# A minibinder against the β-sheet face of a bacterial RNA 2',3'-cyclic phosphodiesterase

The surface that this minibinder covers on bacterial RNA 2',3'-cyclic phosphodiesterase consists mainly of β-strands and their connecting loops. It mixes aromatic and polar side chains with several lysines and arginines. The binder is a chain of 63 residues folded into three helices.

Target sequence: MEHKLFIAINLPQDIKTTIRNAVDLDKKNVAELYTDAHPIPENNWHLTIKFLGNQPEEALSVIEDVLHTVVTKISTPVVSLRTLTTAPPKRPPRMVWITTITPTNEALGQLKHMIEQGLAAKGIFQKGEAHPAYHGHINIANLPEGRKIEGHVTTFPSTLTFTPATIDLMESRLDSTGATYSIVKSIDFKPSV

Starting binder sequence: MSSFYNAKILVDALEDTLFMYGYDVDQELVIQALISINREGLTFDEIYDKAIDYVEEELKKSR

The two are predicted to dock like this:
């Protein structure tokens, strides 16, 4: 049996509530952008650290062991979110994202790199990816194609900051309504200090 | 033969990019999107943009 897996940081409820309020305000200010948008359910909001694709069931325990090792070797990342923006940049909008700040990208990029090294050492297959540095984002809506609407950026009045309690091994199951995400395993980060 | 290797690498990279941007779809749909694209002279970014168009159109059929 195969499992479609990814490694993610999930959001605290207070962060989700603040994001929802910011999105609702953005819908009032730029309503045309959100016409016929396909919202991502709040239960599916997350920061992907690493997409693993389909993995055999025997890989689950190996991936969990890698994550247990990784969390012993790093300081718990601080996640800071600052911007609601259309994506991709410099092209017609297809998505609306909440994005992380540069220090968060650096910390999560180090986390991703350590995970990749641990998975490779254990022989876990990893999909090739187009290079770049890690850019953290939460997808909150997919937008219809073919619109002549300029890109849009809104900066939050205050940076939204949290310290995640866990890094999560997630499973994706697709059905007629879209993807359903479930936590396979939550691995505790070590407490700060 | 190099184009065969390029196609497999491209499928893997495209699936990863689609997922990271919020398009969680079957790999078969990724392959179908790639087959539907006239890739001559296109960059990966241009191929990715066309793949999003294909994916969005297919998702409309299920809504």
């Amino acid at each position: 049996m195969e499992h479609k897996l990814f490694i993610a940081i999930n959001l605290p409820q207070d962060i989700k509530t603040t994001i929802r309020n910011a999105v609702d305000l953005d819908k009032k200010n730029v309503a045309e952008l959100y016409t016929d948008a396909h919202p991502i359910p709040e239960n599916n909001w997350h920061l992907t650290i690493k997409f693993l694709g389909n993995q055999p069931e025997e890989a689950l325990s190996v991936i969990e062991d890698v994550l247990h090792t990784v969390v012993t070797k790093i300081s718990t990342p601080v996640v800071s979110l600052r911007t609601l923006t259309t994506a991709p940049p410099k092209r017609p909008p297809r998505m609306v994202w909440i994005t992380t700040i540069t220090p968060t990208n650096e910390a999560l990029g180090q986390l991703k790199h350590m995970i990749e090294q641990g998975l490779a050492a254990k022989g876990i297959f990893q999909k090739g990816e187009a290079h770049p540095a890690y850019h953290g984002h939460i997808n909150i809506a997919n937008l219809p194609e073919g619109r002549k609407i300029e890109g849009h950026v809104t900066t939050f009045p205050s940076t939204l900051t949290f310290t995640p309690a866990t890094i999560d091994l997630m499973e994706s199951r697709l059905d007629s309504t879209g993807a359903t995400y479930s936590i396979v395993k939550s691995i505790d980060f070590k407490p700060s200090v | 033969m190099s184009s065969f290797y390029n196609a497999k690498i491209l499928v893997d990279a495209l699936e990863d990019t689609l997922f990271m941007y919020g398009y969680d779809v079957d790999q078969e749909l990724v392959i179908q999107a790639l087959i539907s694209i006239n890739r001559e002279g296109l960059t990966f970014d241009e191929i990715y943009d066309k793949a999003i168009d294909y994916v969005e159109e297919e998702l409309k059929k299920s809504r």

Every structure and every effect on binding described here is computed, not measured. Each variant is made from, and compared with, the best design so far, called the parent sequence.

## The end of helix 1 and the adjoining loop

The first replacement is M20→R. In helix 1 of the binder, M20 rests against target T48, and its backbone forms a hydrogen bond to target H137. Compared with the parent sequence, the variant shows a large loss of predicted affinity. No reliable bound structure emerges. In this sequence context, a charged group may be hard to accommodate where the nonpolar methionine lies.

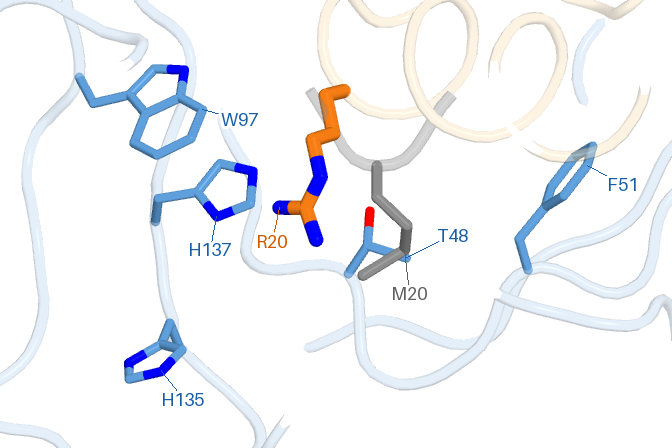
M20→R overlaid on the parent pose, with the old side chain in gray, the new one in orange, and target residues including T48, F51 and H137 in blue. Dashes in these pictures mark polar contacts in a single prediction; the text goes by what most predictions agree on, which may be fewer bonds.

The next variant combines G22→E and D24→N in the loop after helix 1. G22 only grazes target N139 and N142, whereas D24 forms a salt bridge with target K4, hydrogen-bonds to target S172 and Y181, and lies against target L174 and A179. Once both replacements are in the sequence, affinity is expected to be lower. The binder's placement becomes uncertain. Neutralizing the partner of target K4 could contribute, but so could the added glutamate.

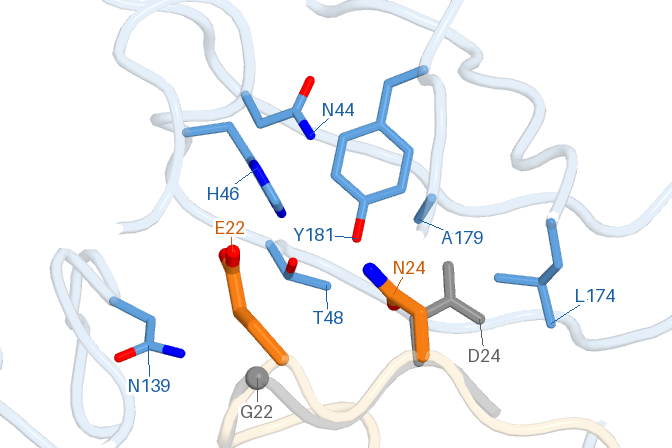
G22→E and D24→N on the parent pose, near target N44, N139, L174 and Y181.

D24→N is then paired with Y21→R, which replaces a helix 1 ring lying against target M95 and W97. Applied to the parent sequence, the pair is predicted to disfavor binding strongly. There is no dependable model of the new contacts. Arginine is plausibly a poor match for those hydrophobic neighbors, although its effect is not isolated.

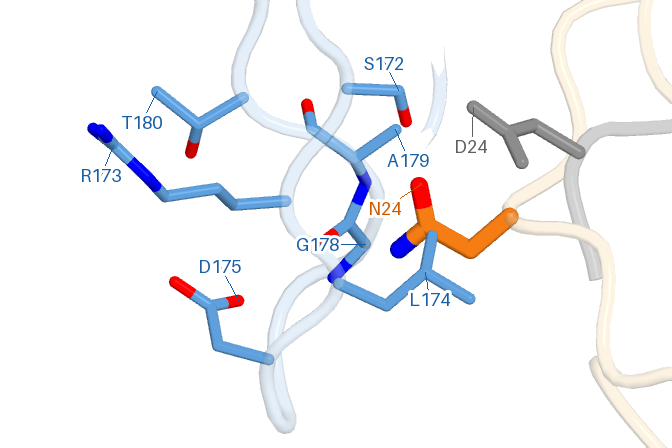
D24→N on the parent pose, beside target S172, L174 and A179.

A broader variant carries D16→I, M20→Y, G22→N and S62→R. D16, in helix 1, brushes target F51 and G128; M20 and G22 sit by target T48 and N139, respectively; and S62, in helix 3, has no lasting contact. Relative to the parent sequence, this binder shows a large drop in computed affinity. With no trustworthy pose, the loss cannot be assigned to any one replacement.

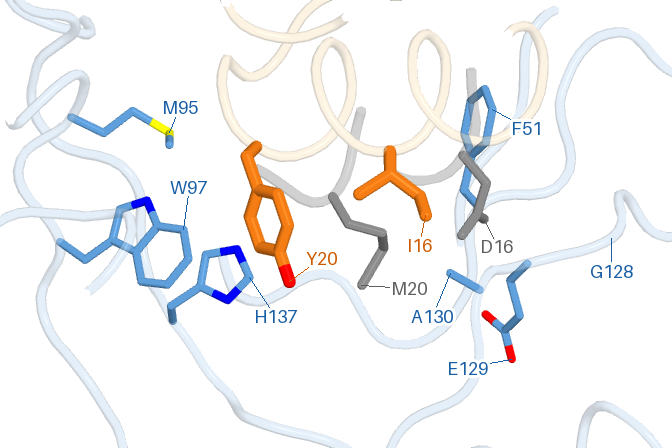
D16→I and M20→Y on the parent pose, with target F51, M95, E129 and H137.

## Helix 3 and the target arginines

The loop replacement D24→I comes together with D45→W, E56→T and K60→N in helix 3. D24 pairs with target K4, while the other three residues only skim target R91, R94 and E145, respectively. With these replacements in place, predicted affinity is lower. The complex is poorly defined. Isoleucine cannot reproduce the polar bonds of aspartate, and removing acids near the target arginines may add to the cost.

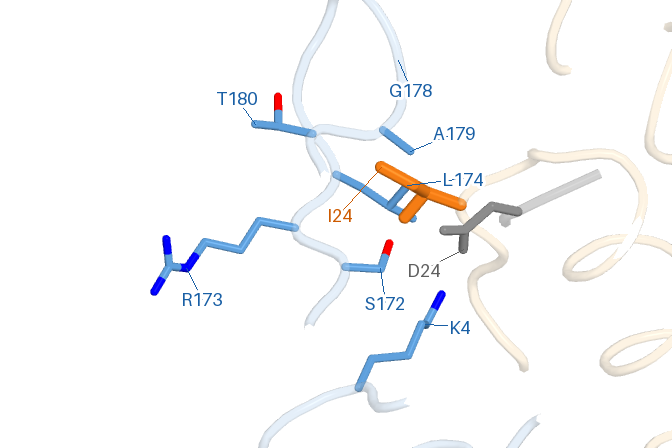
D24→I on the parent pose, among target K4, S172, L174 and A179.

D45→Q and D53→W alter helix 3 alone. D45 lies at the fringe of target R91, and D53 forms a salt bridge with target R94 while sitting near the like-charged target E145. Introduced into the parent sequence, they are computed to disfavor binding. No clear pose results, but losing the salt bridge may outweigh any relief from charge repulsion.

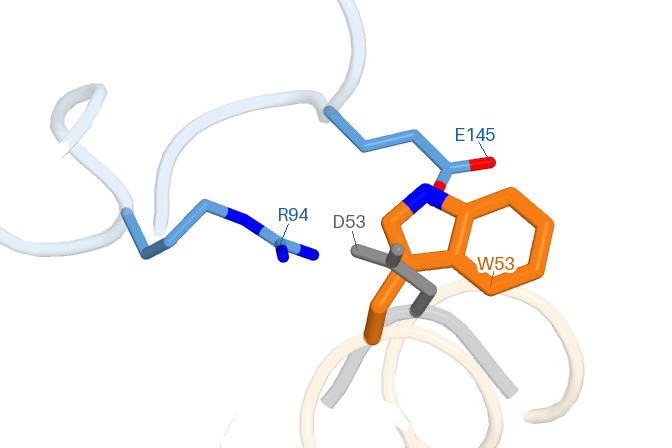
D53→W on the parent pose, near target R94 and E145.

## Helix 1 and the loop along the target strands

T17→D changes a helix 1 residue that has no persistent contact with the target. In comparison with the parent sequence, the binder carrying it shows a large loss of modelled affinity. It cannot be placed reliably, and the contacts do not explain the result. One possibility is that aspartate, which is charged and forms helices poorly, disturbs the binder's own fold.

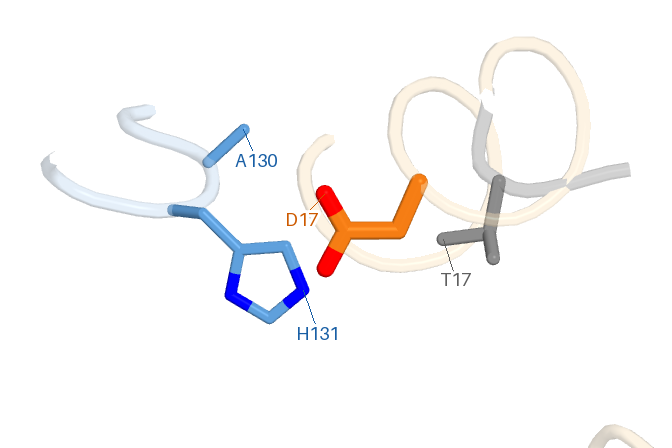
T17→D, shown with target A130 and H131.

D24→H acts alone on the loop aspartate that bonds to target K4, S172 and Y181. Once histidine occupies this position, affinity is predicted to fall. The new contacts are uncertain. A likely reading is that the salt bridge disappears and nothing in the otherwise unchanged binder compensates.

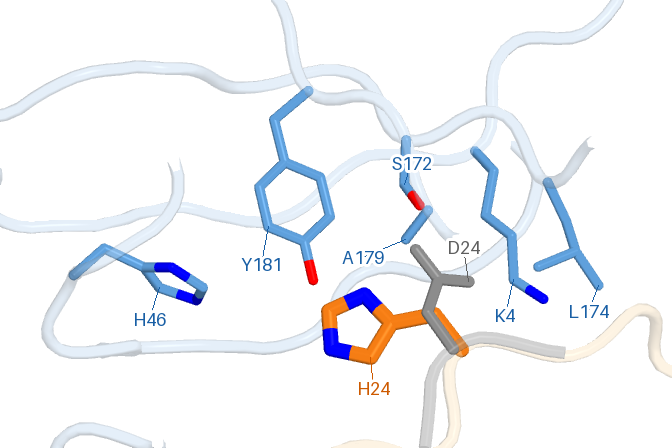
D24→H, surrounded by target K4, S172, L174 and Y181.

The neighboring replacement Y23→K removes a loop aromatic ring that leans on target M95. Applied to the parent sequence, it is expected to weaken binding. The variant has no well-defined pose; flexible, charged lysine probably covers the methionine less well than tyrosine does. The starting design therefore remains the parent sequence.

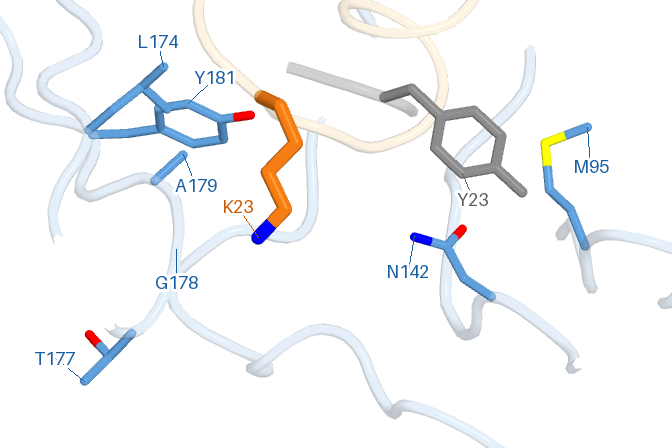
Y23→K on the parent pose, with target M95, N142 and L174.

D16→I now appears by itself, at the helix 1 position that lightly contacts target F51 and G128. Compared with the parent sequence, this binder shows a gain in predicted affinity. I16 nestles against target F51, K127 and E129. Farther along the helix, M20 and Y21 gain backbone hydrogen bonds to target N139 and N142, respectively. A branched hydrocarbon probably suits the phenylalanine ring and the aliphatic parts of the charged side chains better than a carboxylate does. The replacement is carried forward, and its earlier presence in a losing combination shows how other changes can mask a useful one.

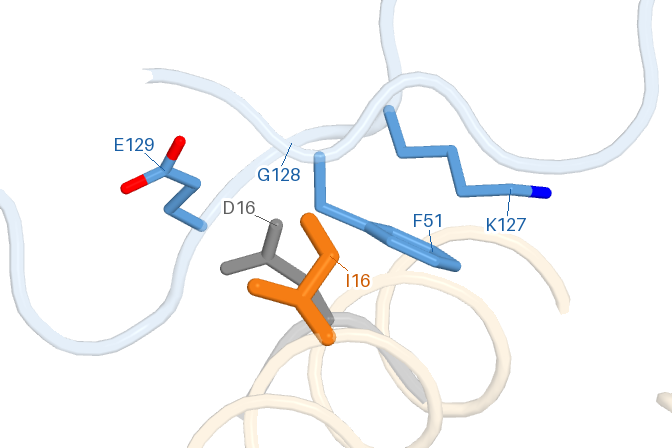
D16→I beside target F51, K127, G128 and E129.

The following variant combines M20→R, Y21→M, G22→H and D24→H. In the parent sequence, M20 contacts target T48 and H137, and Y21 lies against target P88, M95 and W97. G22 hardly reaches the surface, while D24 keeps its salt bridge with target K4. With all four in the sequence, computed affinity is much higher, and this variant becomes the parent sequence.

The binder shifts on the target. R20 rests on target H137 and M21 on target M95 and N142, and their backbone hydrogen bonds to target N139 and N142 persist. H22 fills space beside target I40, N44, N139 and Y181, hydrogen-bonding to the tyrosine. H24 gives up the salt bridge but retains a hydrogen bond to target S172 and fits against target K4, R173, L174 and A179. Elsewhere, binder D12 trades its salt bridge with target K127 for a hydrogen bond to the backbone of target G128, while binder I16 and F44 lose touch with target K127 and A130, respectively.

The contacts of H22 offer an attractive explanation, but no variant isolates them. M20→R and D24→H are each unfavorable alone in the starting design, so their effects appear to depend on their neighbors and on the pose.

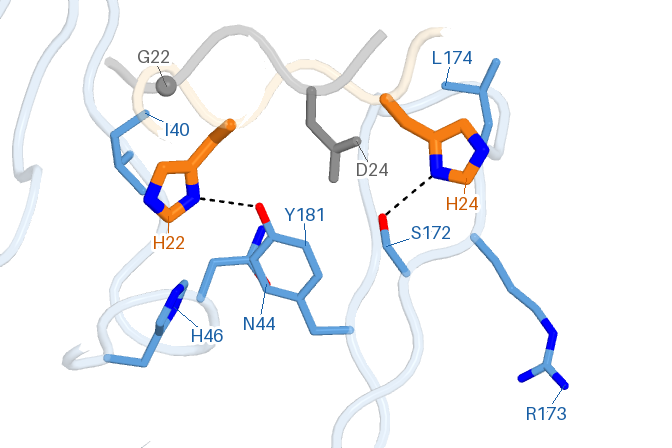
G22→H and D24→H with target I40, N44, S172, L174 and Y181.

R20→Y is next combined with D45→S, I52→D and R63→H. R20 lies on target H137. In helix 3, D45 now forms a salt bridge with target R91 and I52 touches target R94, while the terminal R63 hydrogen-bonds to the backbone of target S176. Applied to the parent sequence, the set is predicted to disfavor binding strongly. No reliable complex is obtained. Every replaced residue has a target partner, so the penalty may be spread across the interface.

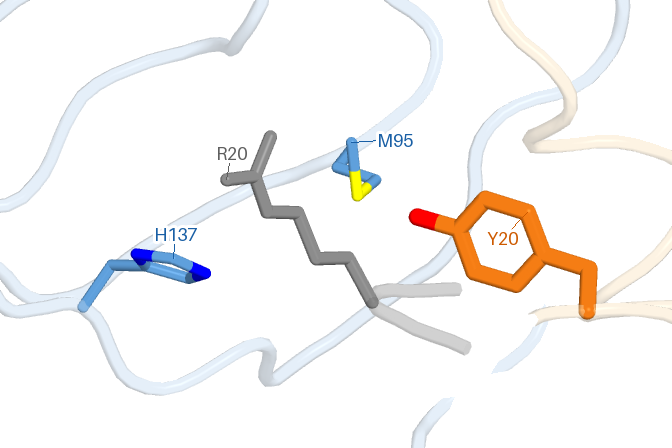
R20→Y on the parent pose, near target M95 and H137.

Another variant pairs E15→M with R20→N. In helix 1, E15 lies against target F51 and forms a salt bridge with target K127, and R20 covers target H137. Against the parent sequence, this binder shows a large loss of expected affinity. Its position is unresolved. Methionine cannot keep the charge pair, and asparagine may be too short to match the packing of arginine; either could matter.

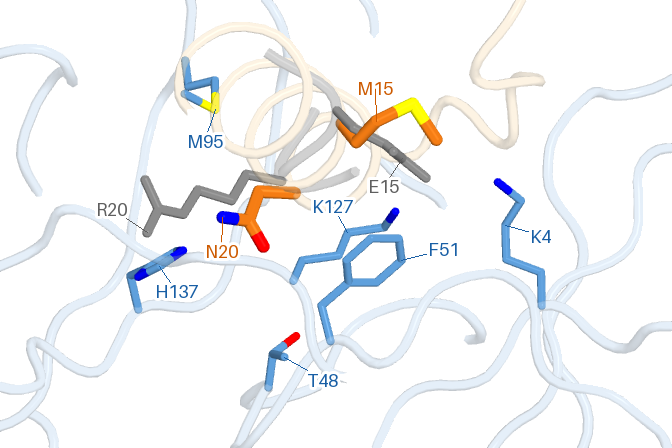
E15→M and R20→N on the parent pose, with target F51, K127 and H137.

## The periphery and the aromatic patch

Q27→E changes a helix 2 residue in marginal contact with target K127, and the accompanying Y48→L changes a helix 3 residue with no stable target partner. Once both are present, predicted affinity is higher, and both are carried forward. Neither new side chain contacts the target consistently, so the interface does not explain the gain. Long-range attraction to the basic surface or altered packing within the binder is conceivable.

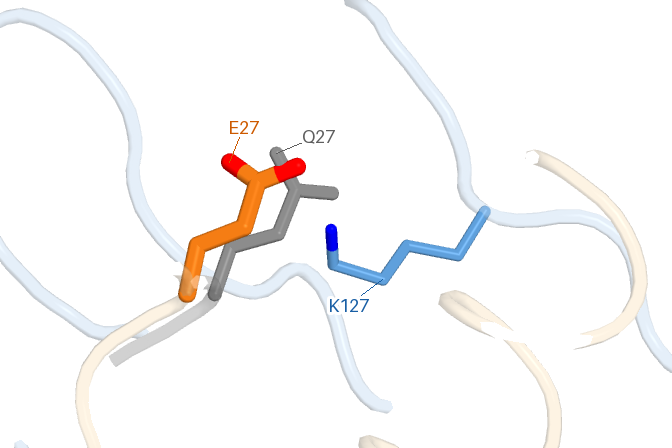
Q27→E, shown with target K127.

F19→H is accompanied by E40→D. F19, in helix 1, sits on the patch formed by target F6, T48 and F51, whereas E40 occupies a binder loop without sustained target contact. Applied to the parent sequence, the pair is computed to be roughly neutral for binding, and it is not retained. H19 covers the same patch and adds a hydrogen bond to target T48, but binder E15 loses its packing against target F51 and K127. Histidine appears able to supply the flat ring, with the gained and lost contacts perhaps cancelling.

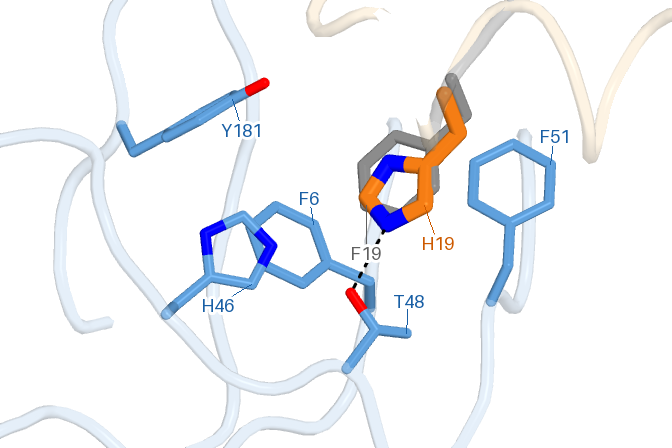
F19→H among target F6, H46, T48, F51 and Y181.

## The interface as a whole

The best design carries D16→I, M20→R, Y21→M, G22→H, D24→H, Q27→E and Y48→L. Its interface is modelled with confidence, and it is predicted to bind far better than the starting design.

Final binder sequence: MSSFYNAKILVDALEITLFRMHYHVDEELVIQALISINREGLTFDEILDKAIDYVEEELKKSR

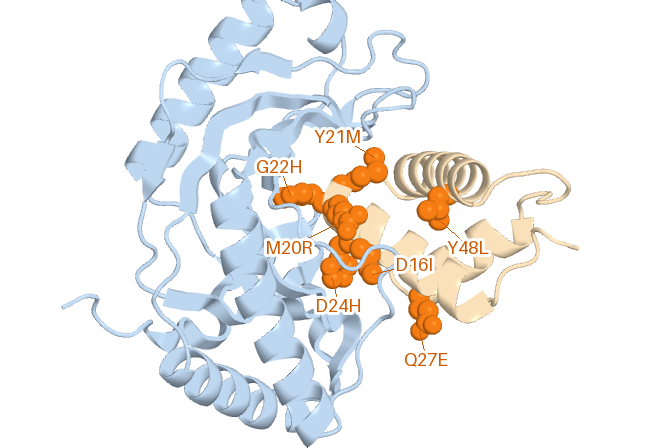
The final complex, with the target in pale blue, the binder in pale orange, and side chains that differ from the start as orange spheres.

The predictions favor an interface carried by binder helix 1 and the following loop. Position 16 benefits from a hydrophobic side chain beside target F51, the only gain traced to a single replacement. Position 19 suits a flat ring, phenylalanine or apparently histidine, over target F6, T48 and F51. R20, M21, H22 and H24 are favored as a group, providing backbone bonds to the target asparagines, nonpolar cover for target M95, and polar rings that hydrogen-bond to target Y181 and S172. Around this center, binder acids meet target bases: E15 pairs with target K127, D45 and D49 with target R91, and D53 and E56 with target R94.

The predictions argue against aspartate at binder position 17, lysine at 23, and introducing R20 or H24 without their accompanying replacements. Tyrosine or asparagine at 20, arginine at 21, and removal of the acids at 15, 45 or 53 also warrant caution, although that evidence comes only from combined replacements.